The binder covered a patch of helices and loops on UPF0297 protein Moth_1643, from the Terrabacteria group. This surface combined hydrophobic and aromatic side chains with an aspartate and neighbouring arginines.

Target sequence, possibly one domain of the protein: MPGDMQETMMFKVEKEEKVRVRDVLTEVQAALTEKGYDPINQLIGYLLSGDPAYITSHKGARNLIRRVERDEILAELLKSYLA

Starting 94-residue minibinder: PSELKKRFVKVGAKFLRLFNPKMSEEDAREEAQSYAEEFFESDEEMEKFASDLENMSEEDMREIIKEIKEEHGSDLLPARVLKLARKLIEKRQQ

Computed backbone of the complex, before any changes:
Amino acid sequence: MPGDMQETMMFKVEKEEKVRVRDVLTEVQAALTEKGYDPINQLIGYLLSGDPAYITSHKGARNLIRRVERDEILAELLKSYLA
Amino acid sequence: PSELKKRFVKVGAKFLRLFNPKMSEEDAREEAQSYAEEFFESDEEMEKFASDLENMSEEDMREIIKEIKEEHGSDLLPARVLKLARKLIEKRQQ
Repeated sequence: MPGDMQETMMFKVEKEEKVRVRDVLTEVQAALTEKGYDPINQLIGYLLSGDPAYITSHKGARNLIRRVERDEILAELLKSYLA
Repeated sequence: PSELKKRFVKVGAKFLRLFNPKMSEEDAREEAQSYAEEFFESDEEMEKFASDLENMSEEDMREIIKEIKEEHGSDLLPARVLKLARKLIEKRQQ
């Protein structure tokens, strides 16, 4: 019975490069803040338009946010808020 | 090619610093470089925008900047500044 947890995680395929929305938003927020922008305003612009120009290139944040779909971001935010 | 990208970075950085005079020359070049790498679909698009900027006086650039700031404010990432500038320049050519 020891060791089943690692095998179970492997079968859920969470290691297939799935990027968690929370981690993406945390890193994007930090990168935007470091460059002196309001992360909320910029993320709103991105979510409404789909234009990655709202996201800084600093620390790869623009490429990072492209790894999640906008509807995945919105769904996660709504689930968190309505929980 | 690399020479076209250098042309664009020079004029793009100049535009960015007119928009935000507190931006360092190094930061403006880095942001223009990033834009050149990510937001053109072809070298032809890059050459046209670079040529349009090269042919503008500082007065022309400041008119575009004023319009951007009036409609969108001053707190814009550099990539948005360049994208909006391109759109307005193209609009004025029609």

All structures and binding effects described here were computed, not measured.

At the start, binder L77 lay against target L32, Y37, Q42, Y54, I55 and T56, while binder F39, A79 and R80 gathered around target A53. Binder S34, E38 and K83 added polar contacts. Each round mutated the template, meaning the best design up to that point, and was compared with it.

## Round 1: S42T

S42T left predicted binding essentially unchanged, and the template was kept. Neither serine nor threonine made steady contact with the target from this binder loop position. A backbone hydrogen bond appeared between binder D75 and target Q42, without evident benefit.

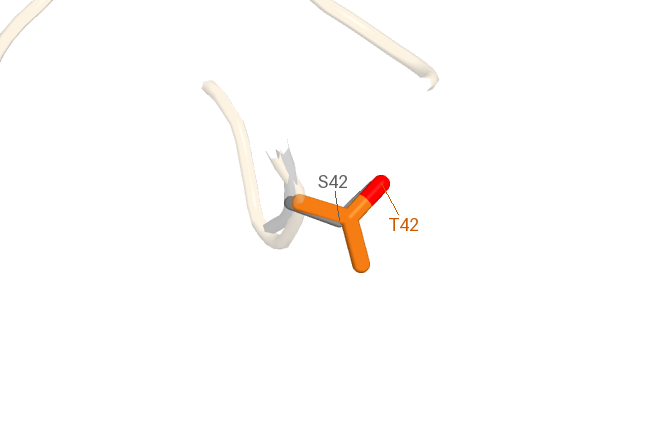
Binder mutation S42T, with the old side chain in gray and the new in orange; target residues, blue in the close-ups, are too distant to appear here. Dashes in these pictures mark polar contacts in a single prediction; only those that persist from model to model count as bonds in the text.

## Round 2: E38M + F39I + L77A + A79E

E38M + F39I + L77A + A79E gave a far poorer predicted binder, which could not be placed reliably on the target. Methionine could not keep the salt bridges from E38 to target R62 and R66, and alanine lacked the reach of L77. The aromatic ring of F39 was also removed, and a charge was introduced beside target A53. Any of these could have contributed.

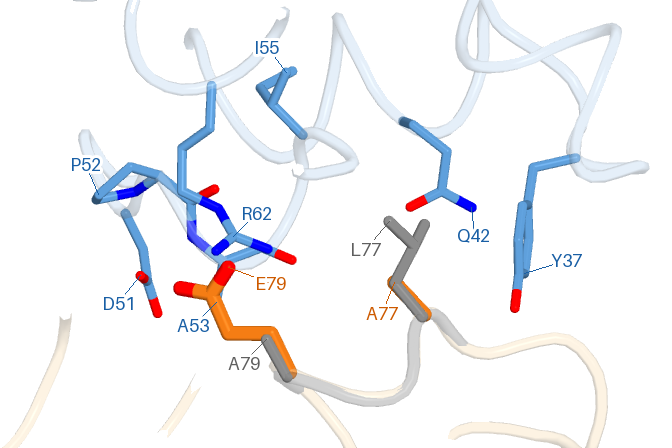
L77A and A79E, overlaid on the template's pose, with target Y37, Q42, A53 and I55.

## Round 3: L77M

L77M made the design less likely to bind, by the model. From its loop, methionine still touched target Y37, I55 and T56, but leucine's contacts with L32, Q42 and Y54 were lost. The branched, less flexible leucine may have settled more readily into this largely hydrophobic site.

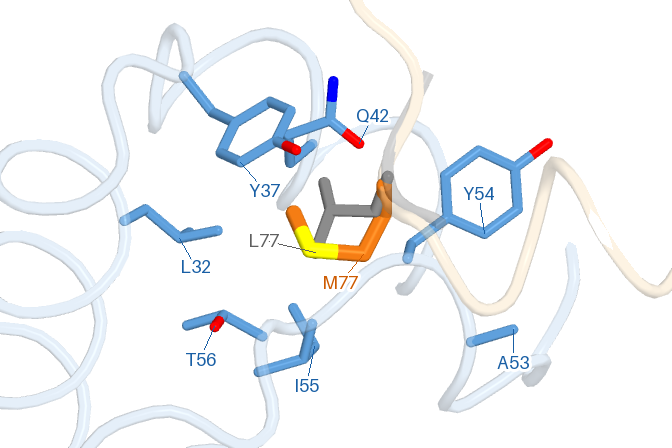
L77M among target L32, Y37, Q42, Y54, I55 and T56.

## Round 4: E38N + D75H + R80E

E38N + D75H + R80E was predicted to diminish binding. N38 replaced the salt bridges to target R62 and R66 with a hydrogen bond to R66. E80 still lay against target A53 and Y54, but hydrogen-bonded to Q42 instead of Y54. H75 rested on target Y37, which aspartate had only grazed, and hydrogen-bonded to the G36 backbone. The losses at 38 or 80 may have outweighed that gain.

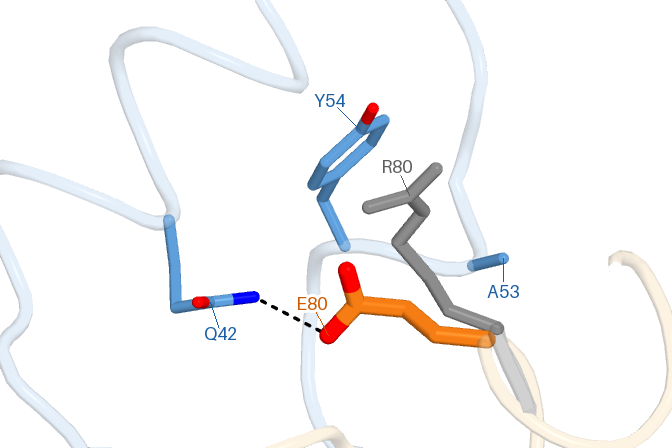
R80E with target Q42, A53 and Y54.

## Round 5: R80A

Alone, R80A was predicted to diminish binding sharply, and no dependable complex emerged. From helix 5, the arginine had lain across target A53 and Y54 and hydrogen-bonded to Y54. A methyl group offers neither that length nor a polar tip, which probably explained the loss.

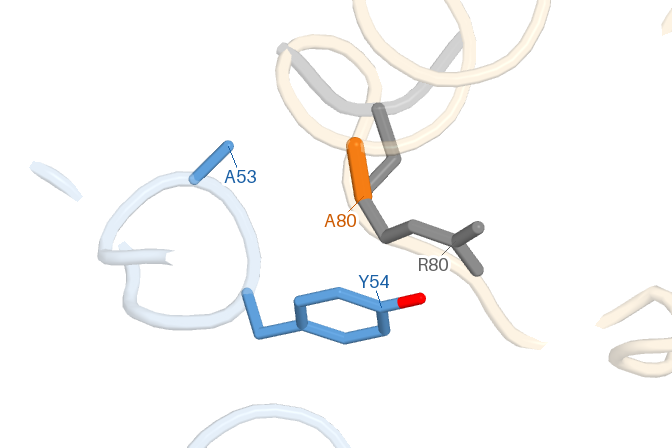
R80A beside target A53 and Y54.

## Round 6: F39V + P78Y + A79L

With F39V + P78Y + A79L, the design was much less likely to bind, by the model, and its position was uncertain. Valine offered less surface than the ring that had met target P52, A53 and R62. Leucine added bulk against target A53, and tyrosine replaced a rigid proline that had only brushed target Y37. Their effects could not be separated.

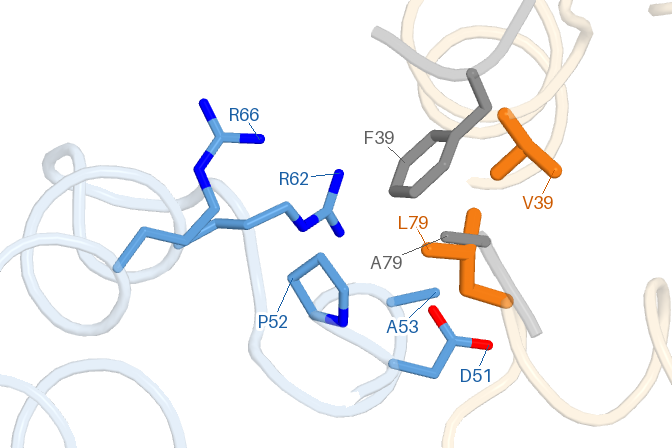
F39V and A79L with target D51, P52, A53, R62 and R66.

## Round 7: E38W

E38W produced a better predicted binder and became the template. Tryptophan, in helix 2, gave up the salt bridges to target R62 and R66 but spread over P52, R62, N63 and R66. An indole ring can stack against proline and arginine, so the broader contact plausibly more than repaid the lost charge pairing.

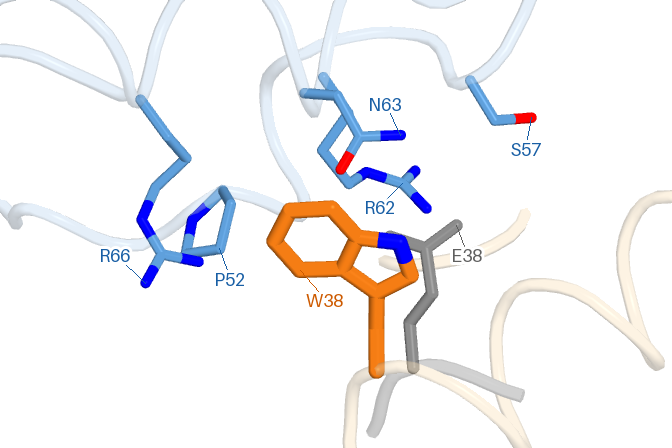
E38W with target P52, S57, R62, N63 and R66.

## Round 8: F39L + P78E + A79G

F39L + P78E + A79G was a much poorer predicted binder, with no well-defined placement. Leucine lacked the flat face that F39 had presented to target P52, A53 and R62, and glycine removed the methyl group touching A53. Losing proline and introducing glycine may also have loosened the start of binder helix 5.

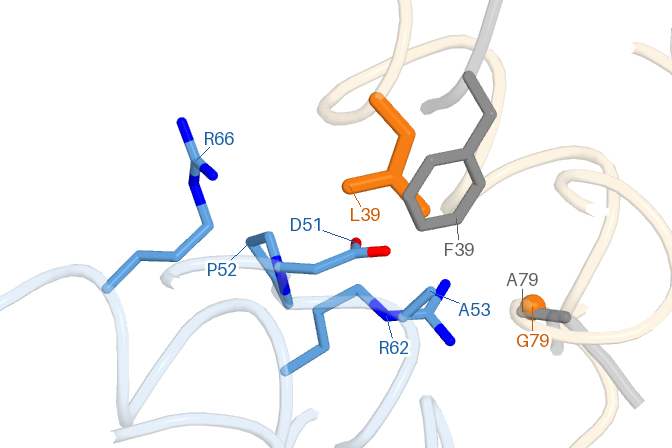
F39L and A79G with target D51, P52, A53, R62 and R66.

## Round 9: A79L

The single mutation A79L made binding far less likely, by the model, and left the complex unresolved. Alanine had sat directly against target A53. Leucine is also hydrophobic, so size was the likely problem: the larger side chain probably held the two surfaces apart.

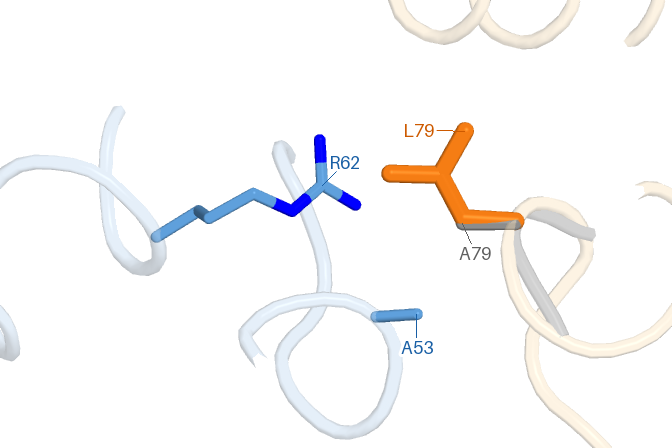
A79L with target A53 and R62.

## Round 10: A79F

A79F was likewise predicted to diminish binding severely. No reliable arrangement was found in which to examine the new ring. Together with round 9, this suggested that the space between binder helix 5 and target A53 held little more than a methyl group.

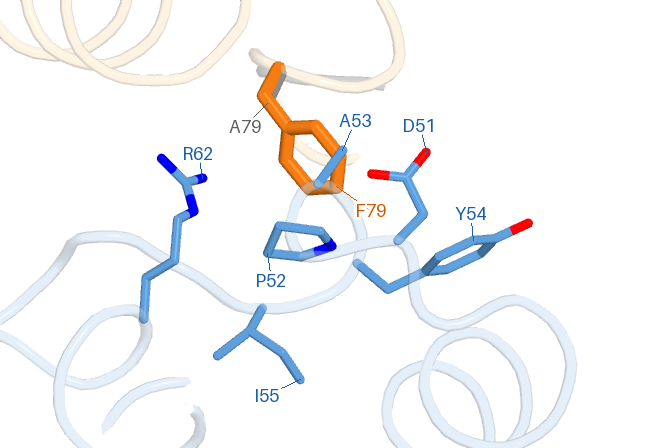
A79F, overlaid on the template's pose, with target D51, P52, A53, Y54, I55 and R62.

## Round 11: F39Y + E71L + L76E + R80Q

F39Y + E71L + L76E + R80Q yielded a far poorer predicted binder that did not dock convincingly. Binder E71 had made no lasting contact, and L76 had only skimmed target Y37. Suspicion therefore fell on the hydroxyl added near target P52 and A53, and on the shorter, neutral glutamine facing Y54, though neither was isolated.

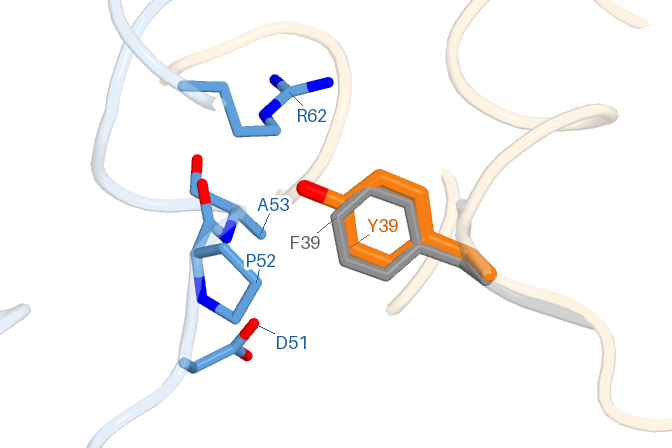
F39Y, overlaid on the template's pose, with target D51, P52, A53 and R62.

## Round 12: F39L + L76R + L77I

By the model, F39L + L76R + L77I was much less likely to bind, and its orientation was indeterminate. The ring at 39 was again removed, and a charge was added near target Y37. Isoleucine matches leucine in size but branches closer to the backbone, which may have fitted poorly among target L32, Y37, Q42, I55 and T56.

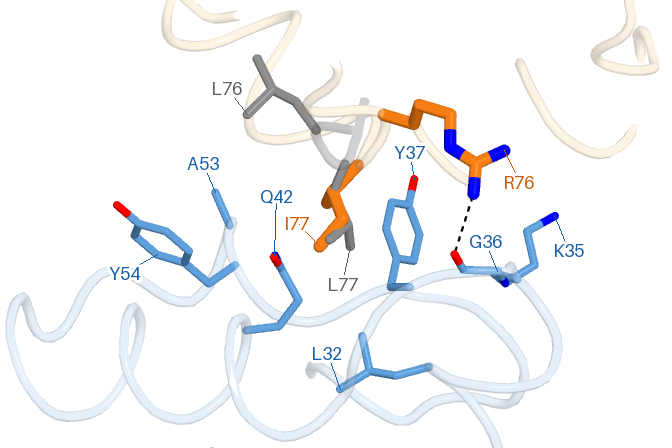
L77I and L76R with target L32, K35, G36, Y37, Q42, A53 and Y54.

## Round 13: S34E + D75Q + L77K + K83Y

S34E + D75Q + L77K + K83Y was predicted to diminish binding greatly, leaving no trustworthy complex. Lysine brought a charge to the largely hydrophobic site of L77, and tyrosine could not keep the salt bridge from K83 to target D51. Binder S34 had hydrogen-bonded to target R62, while D75 had been peripheral. The charge at 77 was a plausible but unproven cause.

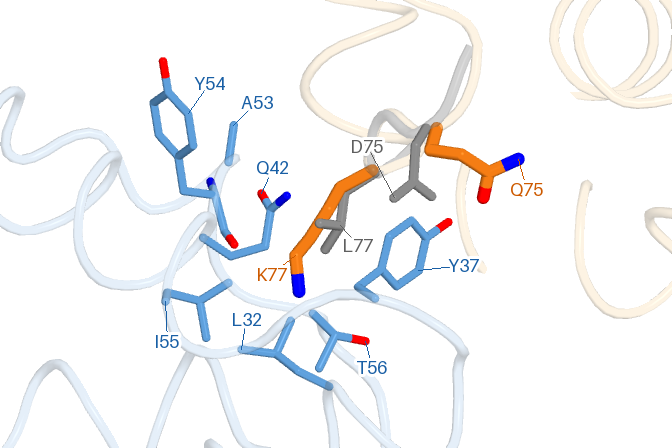
L77K and D75Q, overlaid on the template's pose, with target L32, Y37, Q42, I55 and T56.

## Round 14: D27Y + L77M + R80V

D27Y + L77M + R80V was a far poorer predicted binder. V80 touched target A53 but lost Y54, and binder K83 no longer packed against target D51. Y27 exchanged a salt bridge to target K35 for packing on it and a hydrogen bond to T56.

This time M77 kept leucine's contacts and also reached target A53 and Y54, while binder E31 gained polar contacts with target T56, S57 and R62. These additions did not compensate. The loss of R80 was a likely contributor, given round 5.

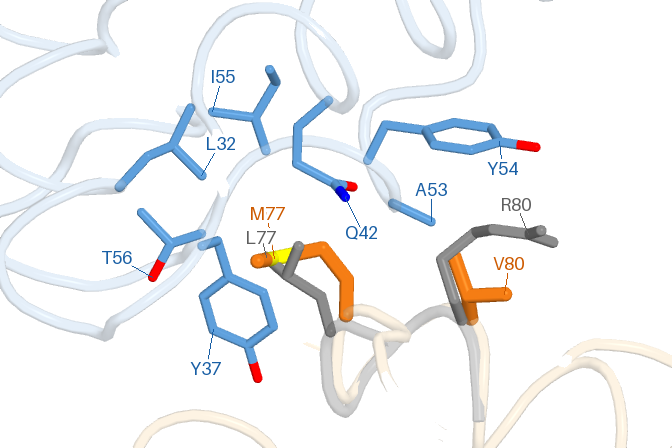
L77M and R80V with target L32, Y37, Q42, A53, Y54, I55 and T56.

## Round 15: W38F + F39Y + R80Y

W38F + F39Y + R80Y left the design much less likely to bind, by the model, with no settled position on the target. Phenylalanine offered a smaller ring to target P52, R62, N63 and R66, and position 39 gained a hydroxyl. At 80, a rigid ring replaced the flexible, charged side chain beside target Y54. Aromatic character alone was apparently insufficient.

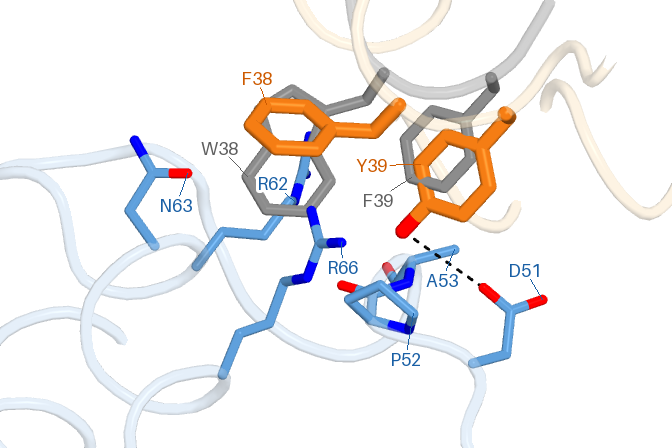
F39Y and W38F with target D51, P52, A53, R62, N63 and R66.

## Round 16: V9I + E31D + D75N

V9I + E31D + D75N was predicted to boost binding, and all three mutations were carried forward. Where aspartate had made only glancing contact, N75 lay against target Y37 and hydrogen-bonded to the G36 backbone. D31 preserved a hydrogen bond to target S57, and position 9 stayed off the interface. The neutral amide at 75 was the most visible explanation, but it was not tested alone, and similar contacts from H75 had not rescued round 4.

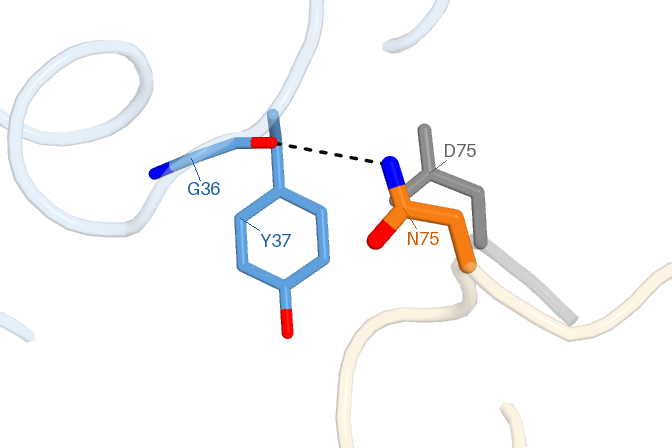
D75N with target G36 and Y37.

## Round 17: N20D + S34A + W38D + K83G

N20D + S34A + W38D + K83G gave a better predicted binder, which became the template. D38 gave up tryptophan's broad coverage but packed against target R62 and formed a salt bridge with it. A34 lost the hydrogen bond to R62, G83 lost the salt bridge to target D51, and position 20 remained out of contact.

Elsewhere, binder D27, D31 and L77 lost contacts with target K35, S57 and L32, respectively. With so much lost, the contacts did not readily explain the improvement.

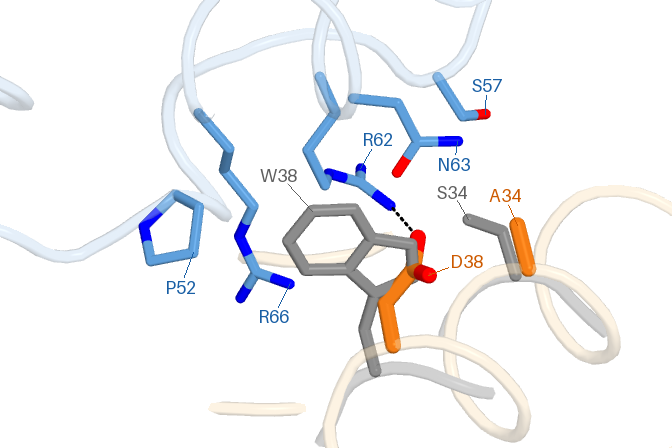
W38D and S34A with target P52, S57, R62, N63 and R66.

## Round 18: E26K

E26K had no appreciable effect on predicted binding and was not retained. Neither side chain engaged the target steadily from this part of helix 2, which probably explained why the charge reversal was tolerated.

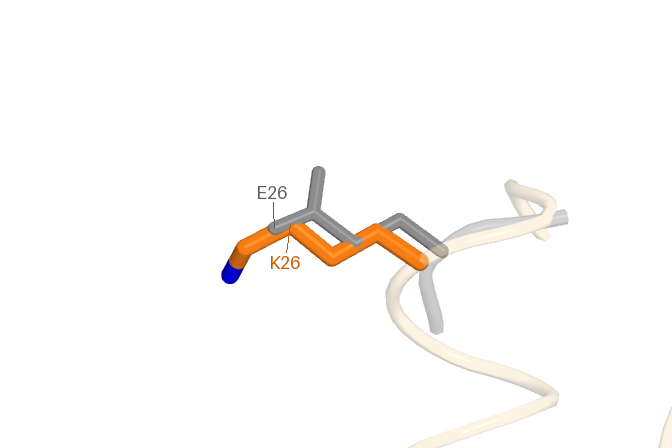
E26K, with no target residue near enough to be drawn.

## Round 19: D38N + F39L + L77R + A79Y

D38N + F39L + L77R + A79Y was predicted to diminish binding drastically, and the binder could not be located reliably. The mutations removed the charge paired with target R62 and the ring against P52. They also brought a charge to the site near target Y37 and I55, and a large side chain against A53. Rounds 9 and 10 suggested that the bulk at 79 could have been enough by itself.

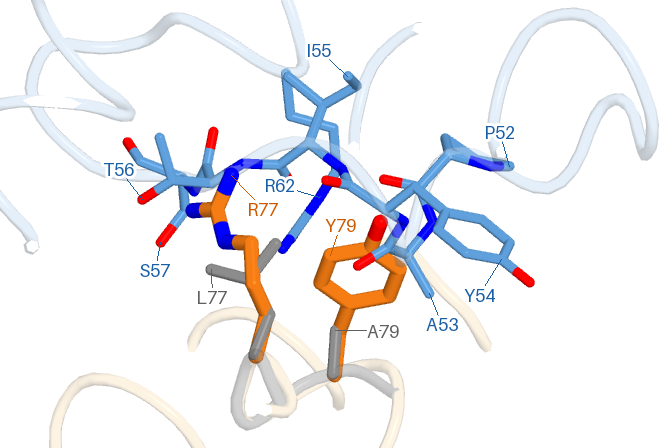
L77R and A79Y, overlaid on the template's pose, with target P52, A53, Y54, I55, T56 and R62.

## The resulting design

The best design came from round 17 and differed from the start by V9I + N20D + E31D + S34A + E38D + D75N + K83G. It was a far better predicted binder than the starting design, with a confidently modelled interface.

Final sequence: PSELKKRFIKVGAKFLRLFDPKMSEEDAREDAQAYAEDFFESDEEMEKFASDLENMSEEDMREIIKEIKEEHGSNLLPARVLGLARKLIEKRQQ

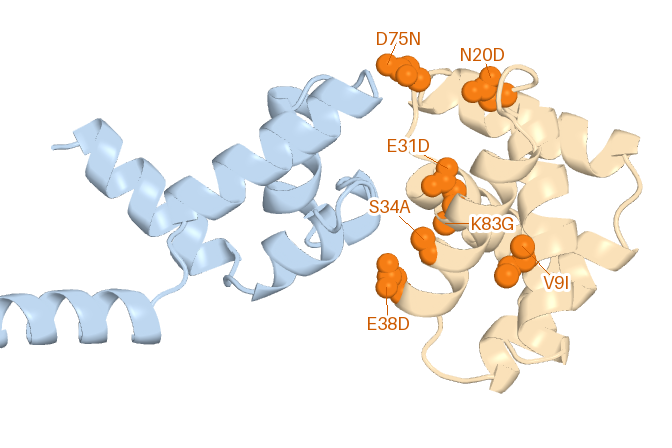
The whole final complex, with the target in pale blue, the binder in pale orange and side chains that differ from the start as orange spheres.

## What the predictions favored

The predictions favored an interface carried by binder F39, L77, A79 and R80. Single mutations supported branched, hydrophobic leucine at 77 against target Y37, I55 and T56, small alanine at 79 against A53, and long, polar arginine at 80 across A53 and Y54. Phenylalanine at 39, against target P52, A53 and R62, was supported less directly: every design that replaced it fared far worse, but each carried other mutations.

There was more latitude at the edges. Binder position 38 could meet target R62 with an acid or a broad tryptophan ring, and neutral asparagine at 75 appeared to suit target Y37. The polar contacts of binder S34 and K83 were dispensable in the final combination. The changes to avoid, by the model, were bulk at 79, shortening of R80 and replacement of L77, along with, less certainly, any departure from phenylalanine at 39.